Scientist: This site on a MarR family transcriptional regulator from Fodinicola mixes positively charged arginines with small polar groups and hydrophobic patches. How does a 70-residue minibinder satisfy them all?

The target sequence is: MGESAAKLKVQPGIDPDLPGRLRIAISRISHRLRLQAQTDDMTPTRLSTIAVVEKSGPLRLGDLAARVGTSAPTMSRIVDWLLQQGYVDRWPDPDDQRAGLIGIAPRGSAWIAEIRTRNAGYLADKLAMLTDAELAALAAAVPVLERIAAESETQP

The starting binder is: SDEEEIRELEQDASSMFEEDQEAMRELFEKAVEKAENGELSLSELYLAYDLVVNNPGSSKALKEIAELVA

Predicted complex (target, then binder):
Amino acid sequence: MGESAAKLKVQPGIDPDLPGRLRIAISRISHRLRLQAQTDDMTPTRLSTIAVVEKSGPLRLGDLAARVGTSAPTMSRIVDWLLQQGYVDRWPDPDDQRAGLIGIAPRGSAWIAEIRTRNAGYLADKLAMLTDAELAALAAAVPVLERIAAESETQP
Amino acid sequence: SDEEEIRELEQDASSMFEEDQEAMRELFEKAVEKAENGELSLSELYLAYDLVVNNPGSSKALKEIAELVA
């Protein structure tokens, strides 16, 4: 039986296995969502780049690299590929013409929308297989998961 | 089955790496090999997979996978 490297110590009243079990459950669901949207050429970094540009663009290359979590040289190559494929556009920053801005292009918007639709369909199908009690428990957990996720993005 | 999930993770990872992420690819391939041999659990392979998917250019993630497969 595989388990996390060590049993976590948590406060009394909390299942000590919960953090590990939660992480693995999230990992498995995330992997299944990726399979629904899979394409041979779309790396996770390329996917994340399109999503960040769609949500927060236009952005400079350095800001984009920081948000996606990769190096500037890697982001430059990813942006070149996304430009060539038509997912993003690049133009001079009106405030500093030495800098470029990267924004979403129509093919990028359309592709993000398609992925969202496929993922929602997959999840809807899985939710339909749950008992009423399971669905209620999951629905109650979603706001908690959203709060946990947002705390890593909270500014002072 | 665990064997089927391991193969799915391996196949998914084959398209995950930019050309300058070869060190990460090599470590993940080692993690897969260990999982196939029973030397790494499926749960541990998912930890490696998450590091690759979410942090493919990170030196911290590289070190974490290296420790996992050591």

Colleague: All structures and binding effects here are computed, not measured. At the start, the binder's first helix pairs Glu5, Glu8 and Asp12 with target Arg28, Arg32 and Arg34. Its third helix lays Tyr46 and Tyr49 against target His31, and its loops reach target Thr45 and Thr74.

Scientist: What does p.Glu3Arg/p.Leu9Ile do to the interaction?

Colleague: It is predicted to loosen it. In the first helix, binder Glu3 has no lasting contact, while Leu9 rests on target His31. The mutant cannot be placed reliably, so contacts cannot say which change matters.

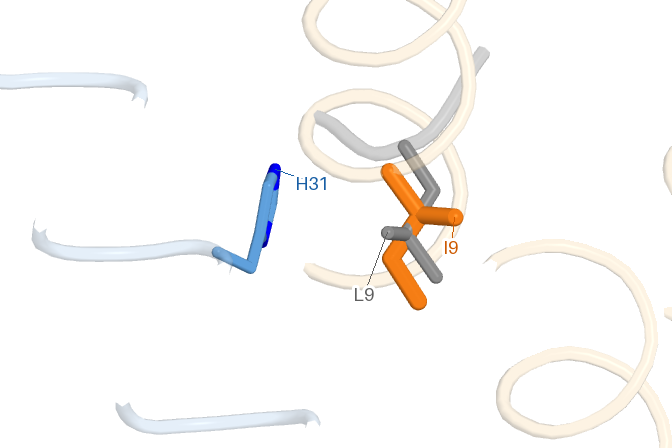
The p.Leu9Ile change near target His31, overlaid on the earlier pose, with the old side chain gray, the new one orange and target residues blue. Only one of the repeated predictions is pictured each time, with dashes for its possible hydrogen bonds; a bond that most other predictions lack is treated as absent in the text.

Scientist: Would p.Asp12Tyr help or hurt?

Colleague: Help, by prediction. The binder trades a salt bridge with target Arg34 for packing against His31, Arg34, Leu35, Gln38 and Pro44. Binder Met16 and Tyr49 gain hydrogen bonds, though Glu18 and Val53 lose contacts. A broad ring seems to suit this partly hydrophobic patch better than a short acid. This mutant becomes the incumbent, the best so far and the base for further changes.

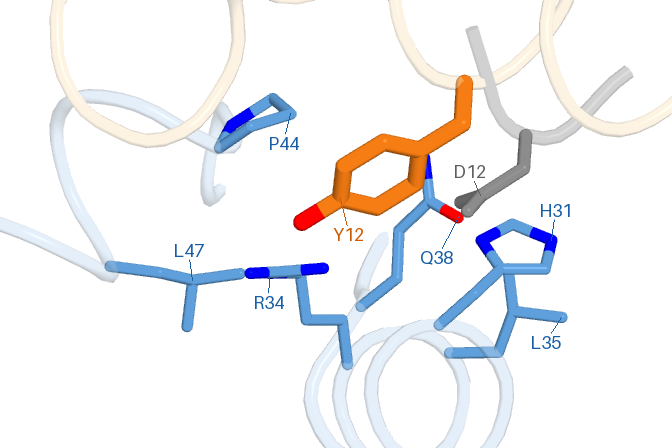
The p.Asp12Tyr change among target His31, Arg34, Leu35, Gln38 and Pro44.

Scientist: If the binder carried p.Leu9Phe/p.Pro56Lys, would binding get stronger?

Colleague: No, it is predicted to weaken greatly. Binder Phe9 still meets target His31, and Lys56, in a loop, adds a hydrogen bond to target Thr45. But binder Tyr12, Tyr46 and Asp50 lose contacts with target Arg34, Ile24 and Ser27, respectively, which may outweigh the gains.

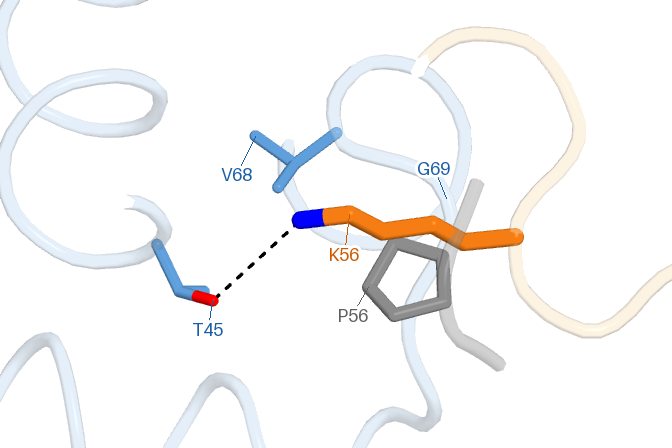
The p.Pro56Lys change beside target Thr45, Val68 and Gly69.

Scientist: Sort p.Tyr12Leu: stronger binder, weaker binder, or no change?

Colleague: Weaker, as modelled. Of the ring's target partners, leucine keeps only Leu35, and the hydrogen bonds gained by binder Met16 and Tyr49 vanish. Hydrophobicity apparently is not enough without tyrosine's reach.

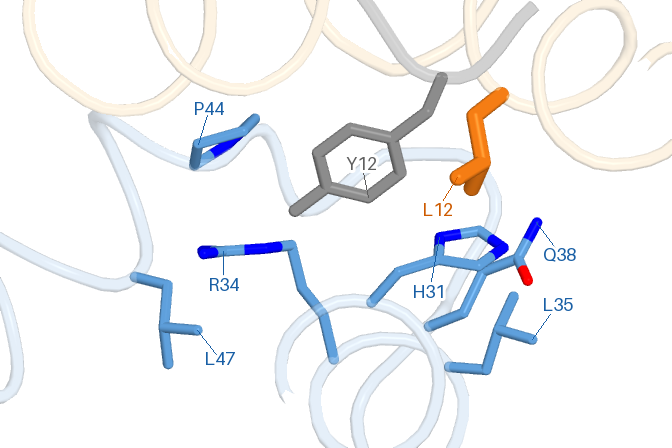
The p.Tyr12Leu change among target His31, Arg34, Leu35, Gln38 and Pro44.

Scientist: Say what p.Val53Pro/p.Asn55Tyr does to the interaction.

Colleague: It loosens the predicted interaction sharply. Binder Val53 leans on target Arg34, whereas proline only grazes Val68 and Gly69. Binder loop residue 55 skims target Gly69 either way. Proline lacks a backbone amide hydrogen and may disturb the third helix, though its effect is not isolated.

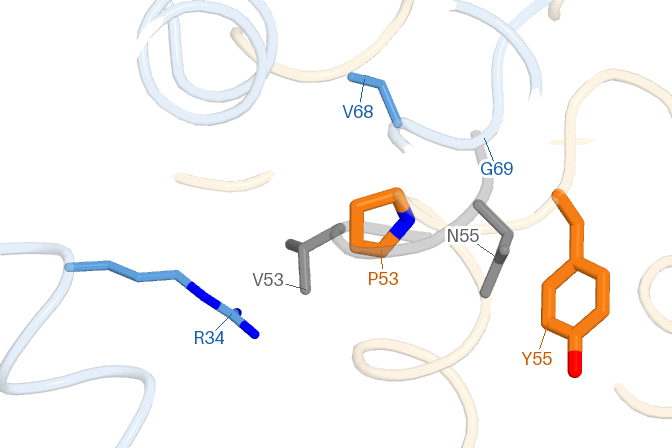
The p.Val53Pro/p.Asn55Tyr changes near target Arg34, Val68 and Gly69.

Scientist: Would p.Leu42Lys/p.Tyr49His help or hurt?

Colleague: Hurt badly, in the prediction, leaving no dependable pose. In the incumbent, Leu42 brushes target Ile24 and Arg28, and Tyr49 packs against and hydrogen-bonds to target His31. Lysine near arginine could be repelled, and the smaller ring could fall short.

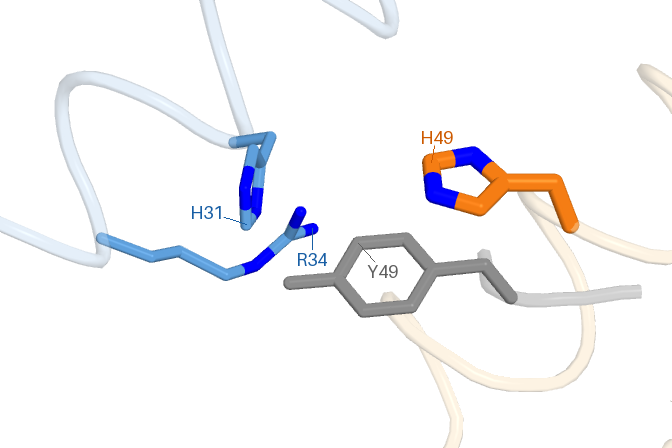
The p.Tyr49His change overlaid on the earlier pose, near target His31 and Arg34.

Scientist: With p.Glu5Lys, would binding get stronger?

Colleague: No, it is expected to weaken drastically. Binder Glu5 forms a salt bridge with target Arg28, and the mutant has no trustworthy placement. Reversing the charge probably turns attraction into repulsion.

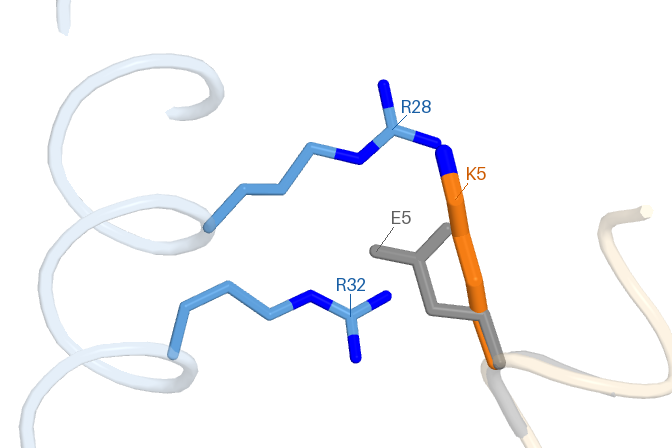
The p.Glu5Lys change overlaid on the earlier pose, near target Arg28 and Arg32.

Scientist: Where does p.Gln11Glu/p.Pro56Leu fall: stronger, weaker or unchanged?

Colleague: Stronger, by prediction, and it becomes the incumbent. Binder residue 11 has no persistent contact before or after. Pro56 sits against target Gly69, while leucine only skims Val68 and Gly69. Elsewhere, binder Glu19 gains a salt bridge with target Arg77. Extra negative charge or a freer loop might help, but the local contacts do not explain the gain.

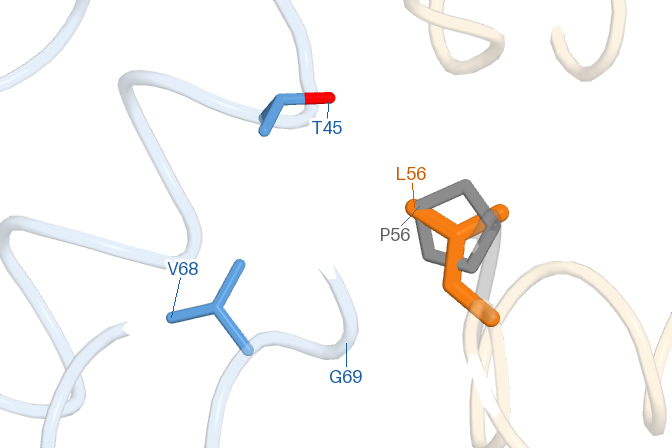
The p.Pro56Leu change beside target Thr45, Val68 and Gly69.

Scientist: What does p.Leu47Glu do to the interaction?

Colleague: It loosens it, as computed. Both side chains lie against target Arg23 from the binder's third helix, and glutamate gains no salt bridge. Leucine may better suit the arginine's hydrocarbon stem.

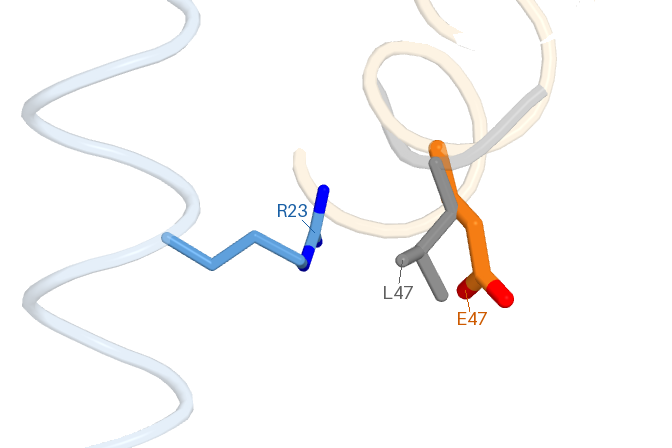
The p.Leu47Glu change beside target Arg23.

Scientist: Would p.Tyr12Trp/p.Asp20Tyr help or hurt?

Colleague: It is predicted to hurt severely, and the pose is uncertain. The incumbent's Tyr12 lies against target His31, Arg34, Gln38 and Pro44, and its loop residue Asp20 hydrogen-bonds to target Ser71 and Thr74. Tryptophan may crowd the first patch, or tyrosine may disrupt the second.

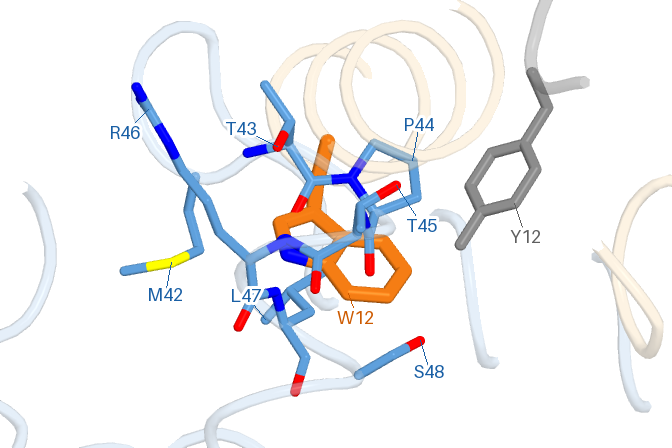
The p.Tyr12Trp change overlaid on the earlier pose, near target Met42 through Ser48.

Scientist: If the binder carried p.Glu5Gln/p.Asp20His, would it bind more strongly?

Colleague: No, predicted binding falls steeply, with no reliable pose. Two acids disappear, one paired with target Arg28, the other bonded to Ser71 and Thr74. Either loss could be responsible.

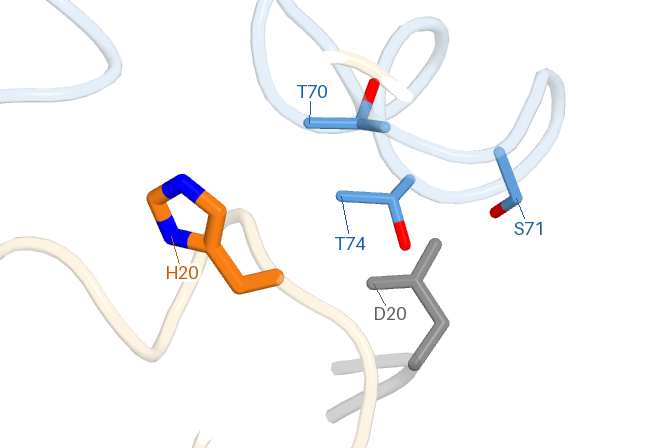
The p.Asp20His change overlaid on the earlier pose, near target Thr70, Ser71 and Thr74.

Scientist: Sort p.Met16Val: stronger, weaker or no change?

Colleague: Much weaker, as modelled. In the first helix, valine keeps methionine's contact with target Pro44 and its backbone hydrogen bond to Thr45, and binder Asn54 gains a hydrogen bond to target Arg34. The contacts leave this drop unexplained.

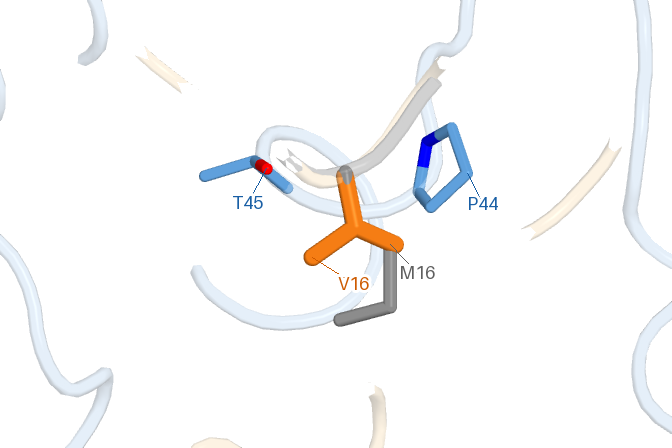
The p.Met16Val change beside target Pro44 and Thr45.

Scientist: Say what p.Leu56Gly does to the interaction.

Colleague: It is expected to loosen it. Leucine lightly touches target Val68 and Gly69, and glycine only the latter. Little contact is lost, so the cost may lie in a floppier binder loop.

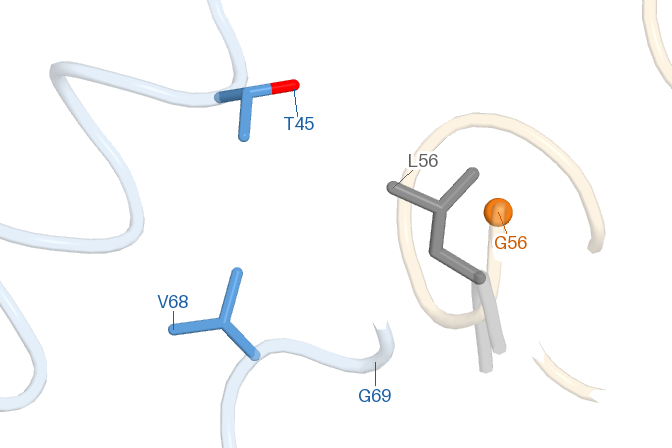
The p.Leu56Gly change beside target Thr45, Val68 and Gly69.

Scientist: Would p.Glu5Asp/p.Tyr49Arg help or hurt?

Colleague: Hurt greatly, by prediction, and no convincing pose emerges. Aspartate keeps the charge but may not reach target Arg28. Arginine replaces the ring on target His31 with a positive charge near an already positive surface. Their effects cannot be separated.

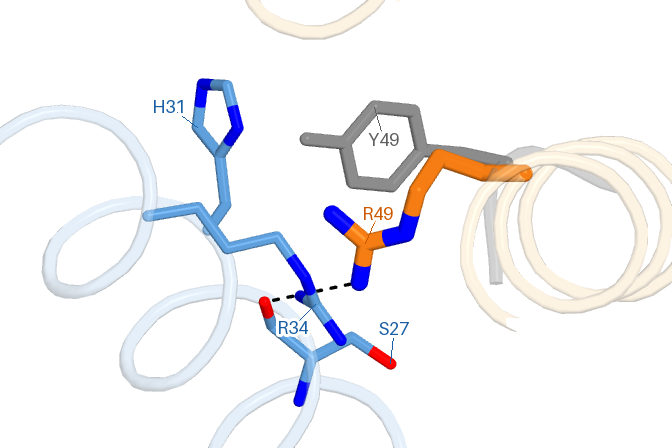
The p.Tyr49Arg change near target Ser27, His31 and Arg34.

Scientist: Would p.Glu8Lys/p.Met16Ile make binding stronger?

Colleague: No, it is predicted to be far weaker, with the placement unresolved. Lysine reverses the charge that pairs with target Arg32, and isoleucine puts a branched side chain where methionine meets target Pro44. Both are plausible costs.

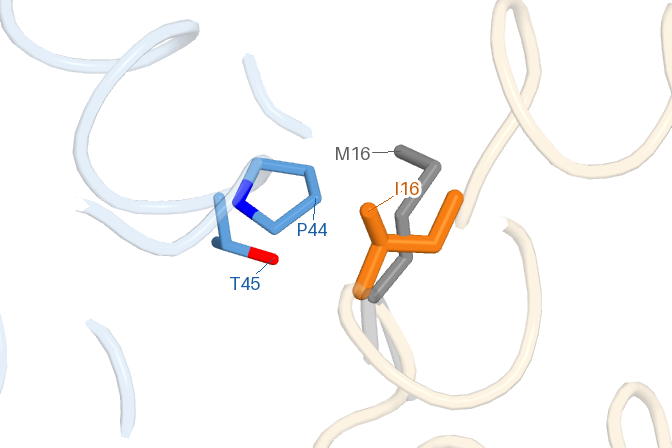
The p.Met16Ile change overlaid on the earlier pose, near target Pro44 and Thr45.

Scientist: Is p.Leu47Tyr/p.Gly57Arg stronger, weaker or unchanged?

Colleague: Weaker, as computed. Tyrosine retains the contact with target Arg23. Binder Arg57 keeps the loop's backbone hydrogen bond to target Gly69, packs along Gly69 to Ser71 and bonds to Thr70's backbone. However, binder Asp20 loses its bond to target Ser71's backbone, so the two loops may be competing.

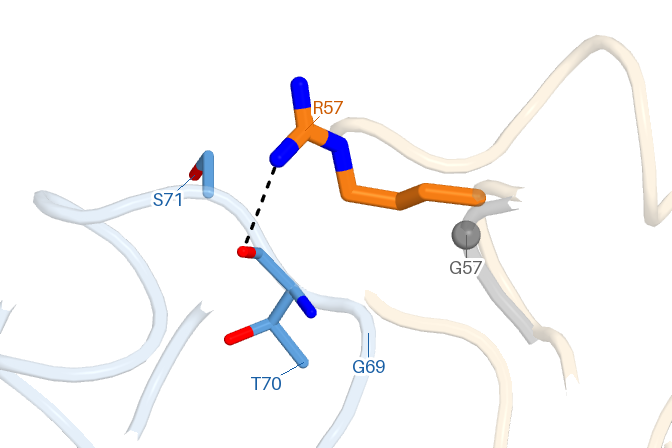
The p.Gly57Arg change beside target Gly69, Thr70 and Ser71.

Scientist: What does p.Glu8Ser/p.Tyr49Leu do to the interaction?

Colleague: It loosens the modelled interaction. Binder residue 8 swaps its salt bridge with target Arg32 for a hydrogen bond to His31. Leucine still touches that histidine but lacks tyrosine's bonding hydroxyl, and binder Glu19 loses target Arg77. The new bond probably cannot repay those losses.

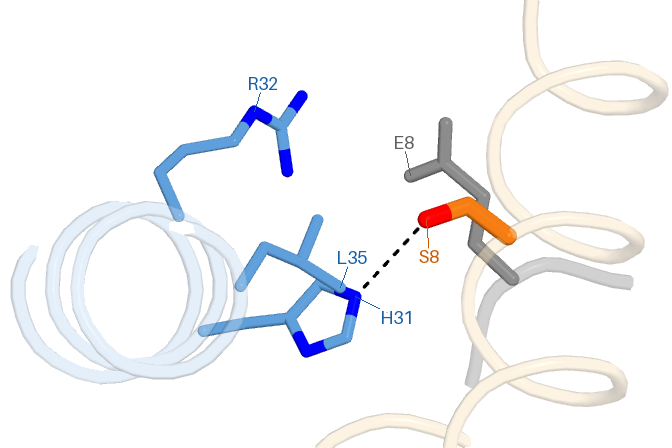
The p.Glu8Ser change near target His31, Arg32 and Leu35.

Scientist: Would p.Met16Val/p.Gln21His help or hurt?

Colleague: Help, by prediction, making it the incumbent. Binder Val16 stays on target Pro44 but loses the backbone bond to Thr45, which binder Glu18 now touches and hydrogen-bonds. In the loop, His21 keeps glutamine's bond to the backbone of target Gly69 and adds packing on Thr70. Since valine alone does so poorly, histidine appears to make the difference, at least alongside valine.

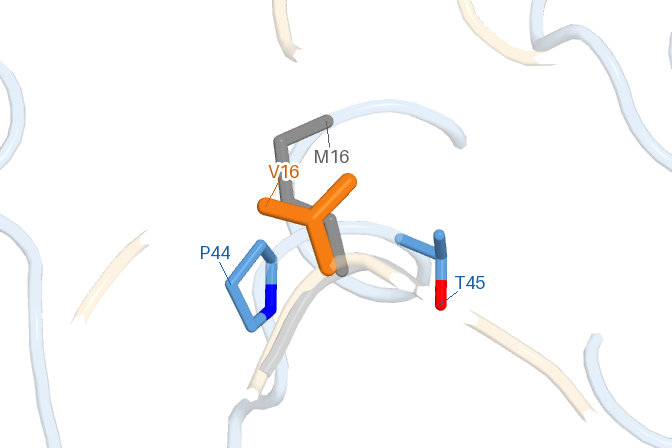
The p.Met16Val change with target Pro44 and Thr45.

Scientist: Which design is best overall?

Colleague: That one, predicted to bind far better than the start. It carries p.Gln11Glu/p.Asp12Tyr/p.Met16Val/p.Gln21His/p.Pro56Leu.

Its sequence is: SDEEEIRELEEYASSVFEEDHEAMRELFEKAVEKAENGELSLSELYLAYDLVVNNLGSSKALKEIAELVA

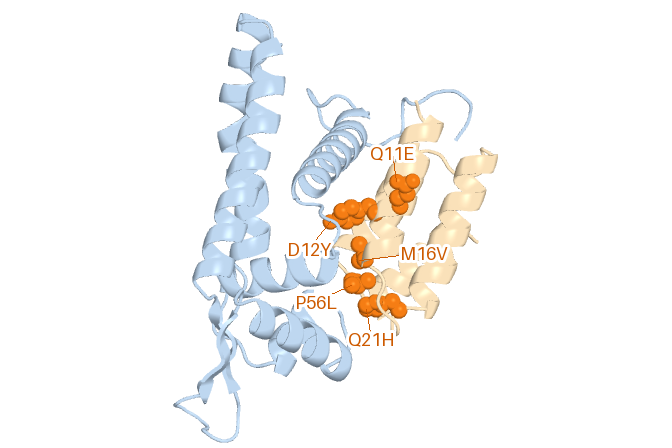
The final complex, with the target pale blue, the binder pale orange and side chains that differ from the start as orange spheres.

Scientist: So what does this target want from a binder?

Colleague: The predictions favor tyrosines around target His31, flanked by acids. Binder Tyr12 covers target Arg34, Leu35, Gln38 and Pro44, where aspartate and leucine do worse. Binder Tyr49 bonds to target His31, Glu5 and Glu8 pair with target Arg28 and Arg32, and Asp20 bonds to target Ser71 and Thr74, though of those four only Glu5 is tested alone. Binder Tyr46, Asp50 and Glu19 add packing, a hydrogen bond and a salt bridge, but are never varied.

In the binder, the predictions also favor leucine at 47 and 56, and Val16 only with His21. They argue against a positive charge at 5 and, less certainly, at 8, 42 or 49, and against proline at 53. Nor does every target arginine call for an acid: against Arg23, the predictions prefer leucine to glutamate.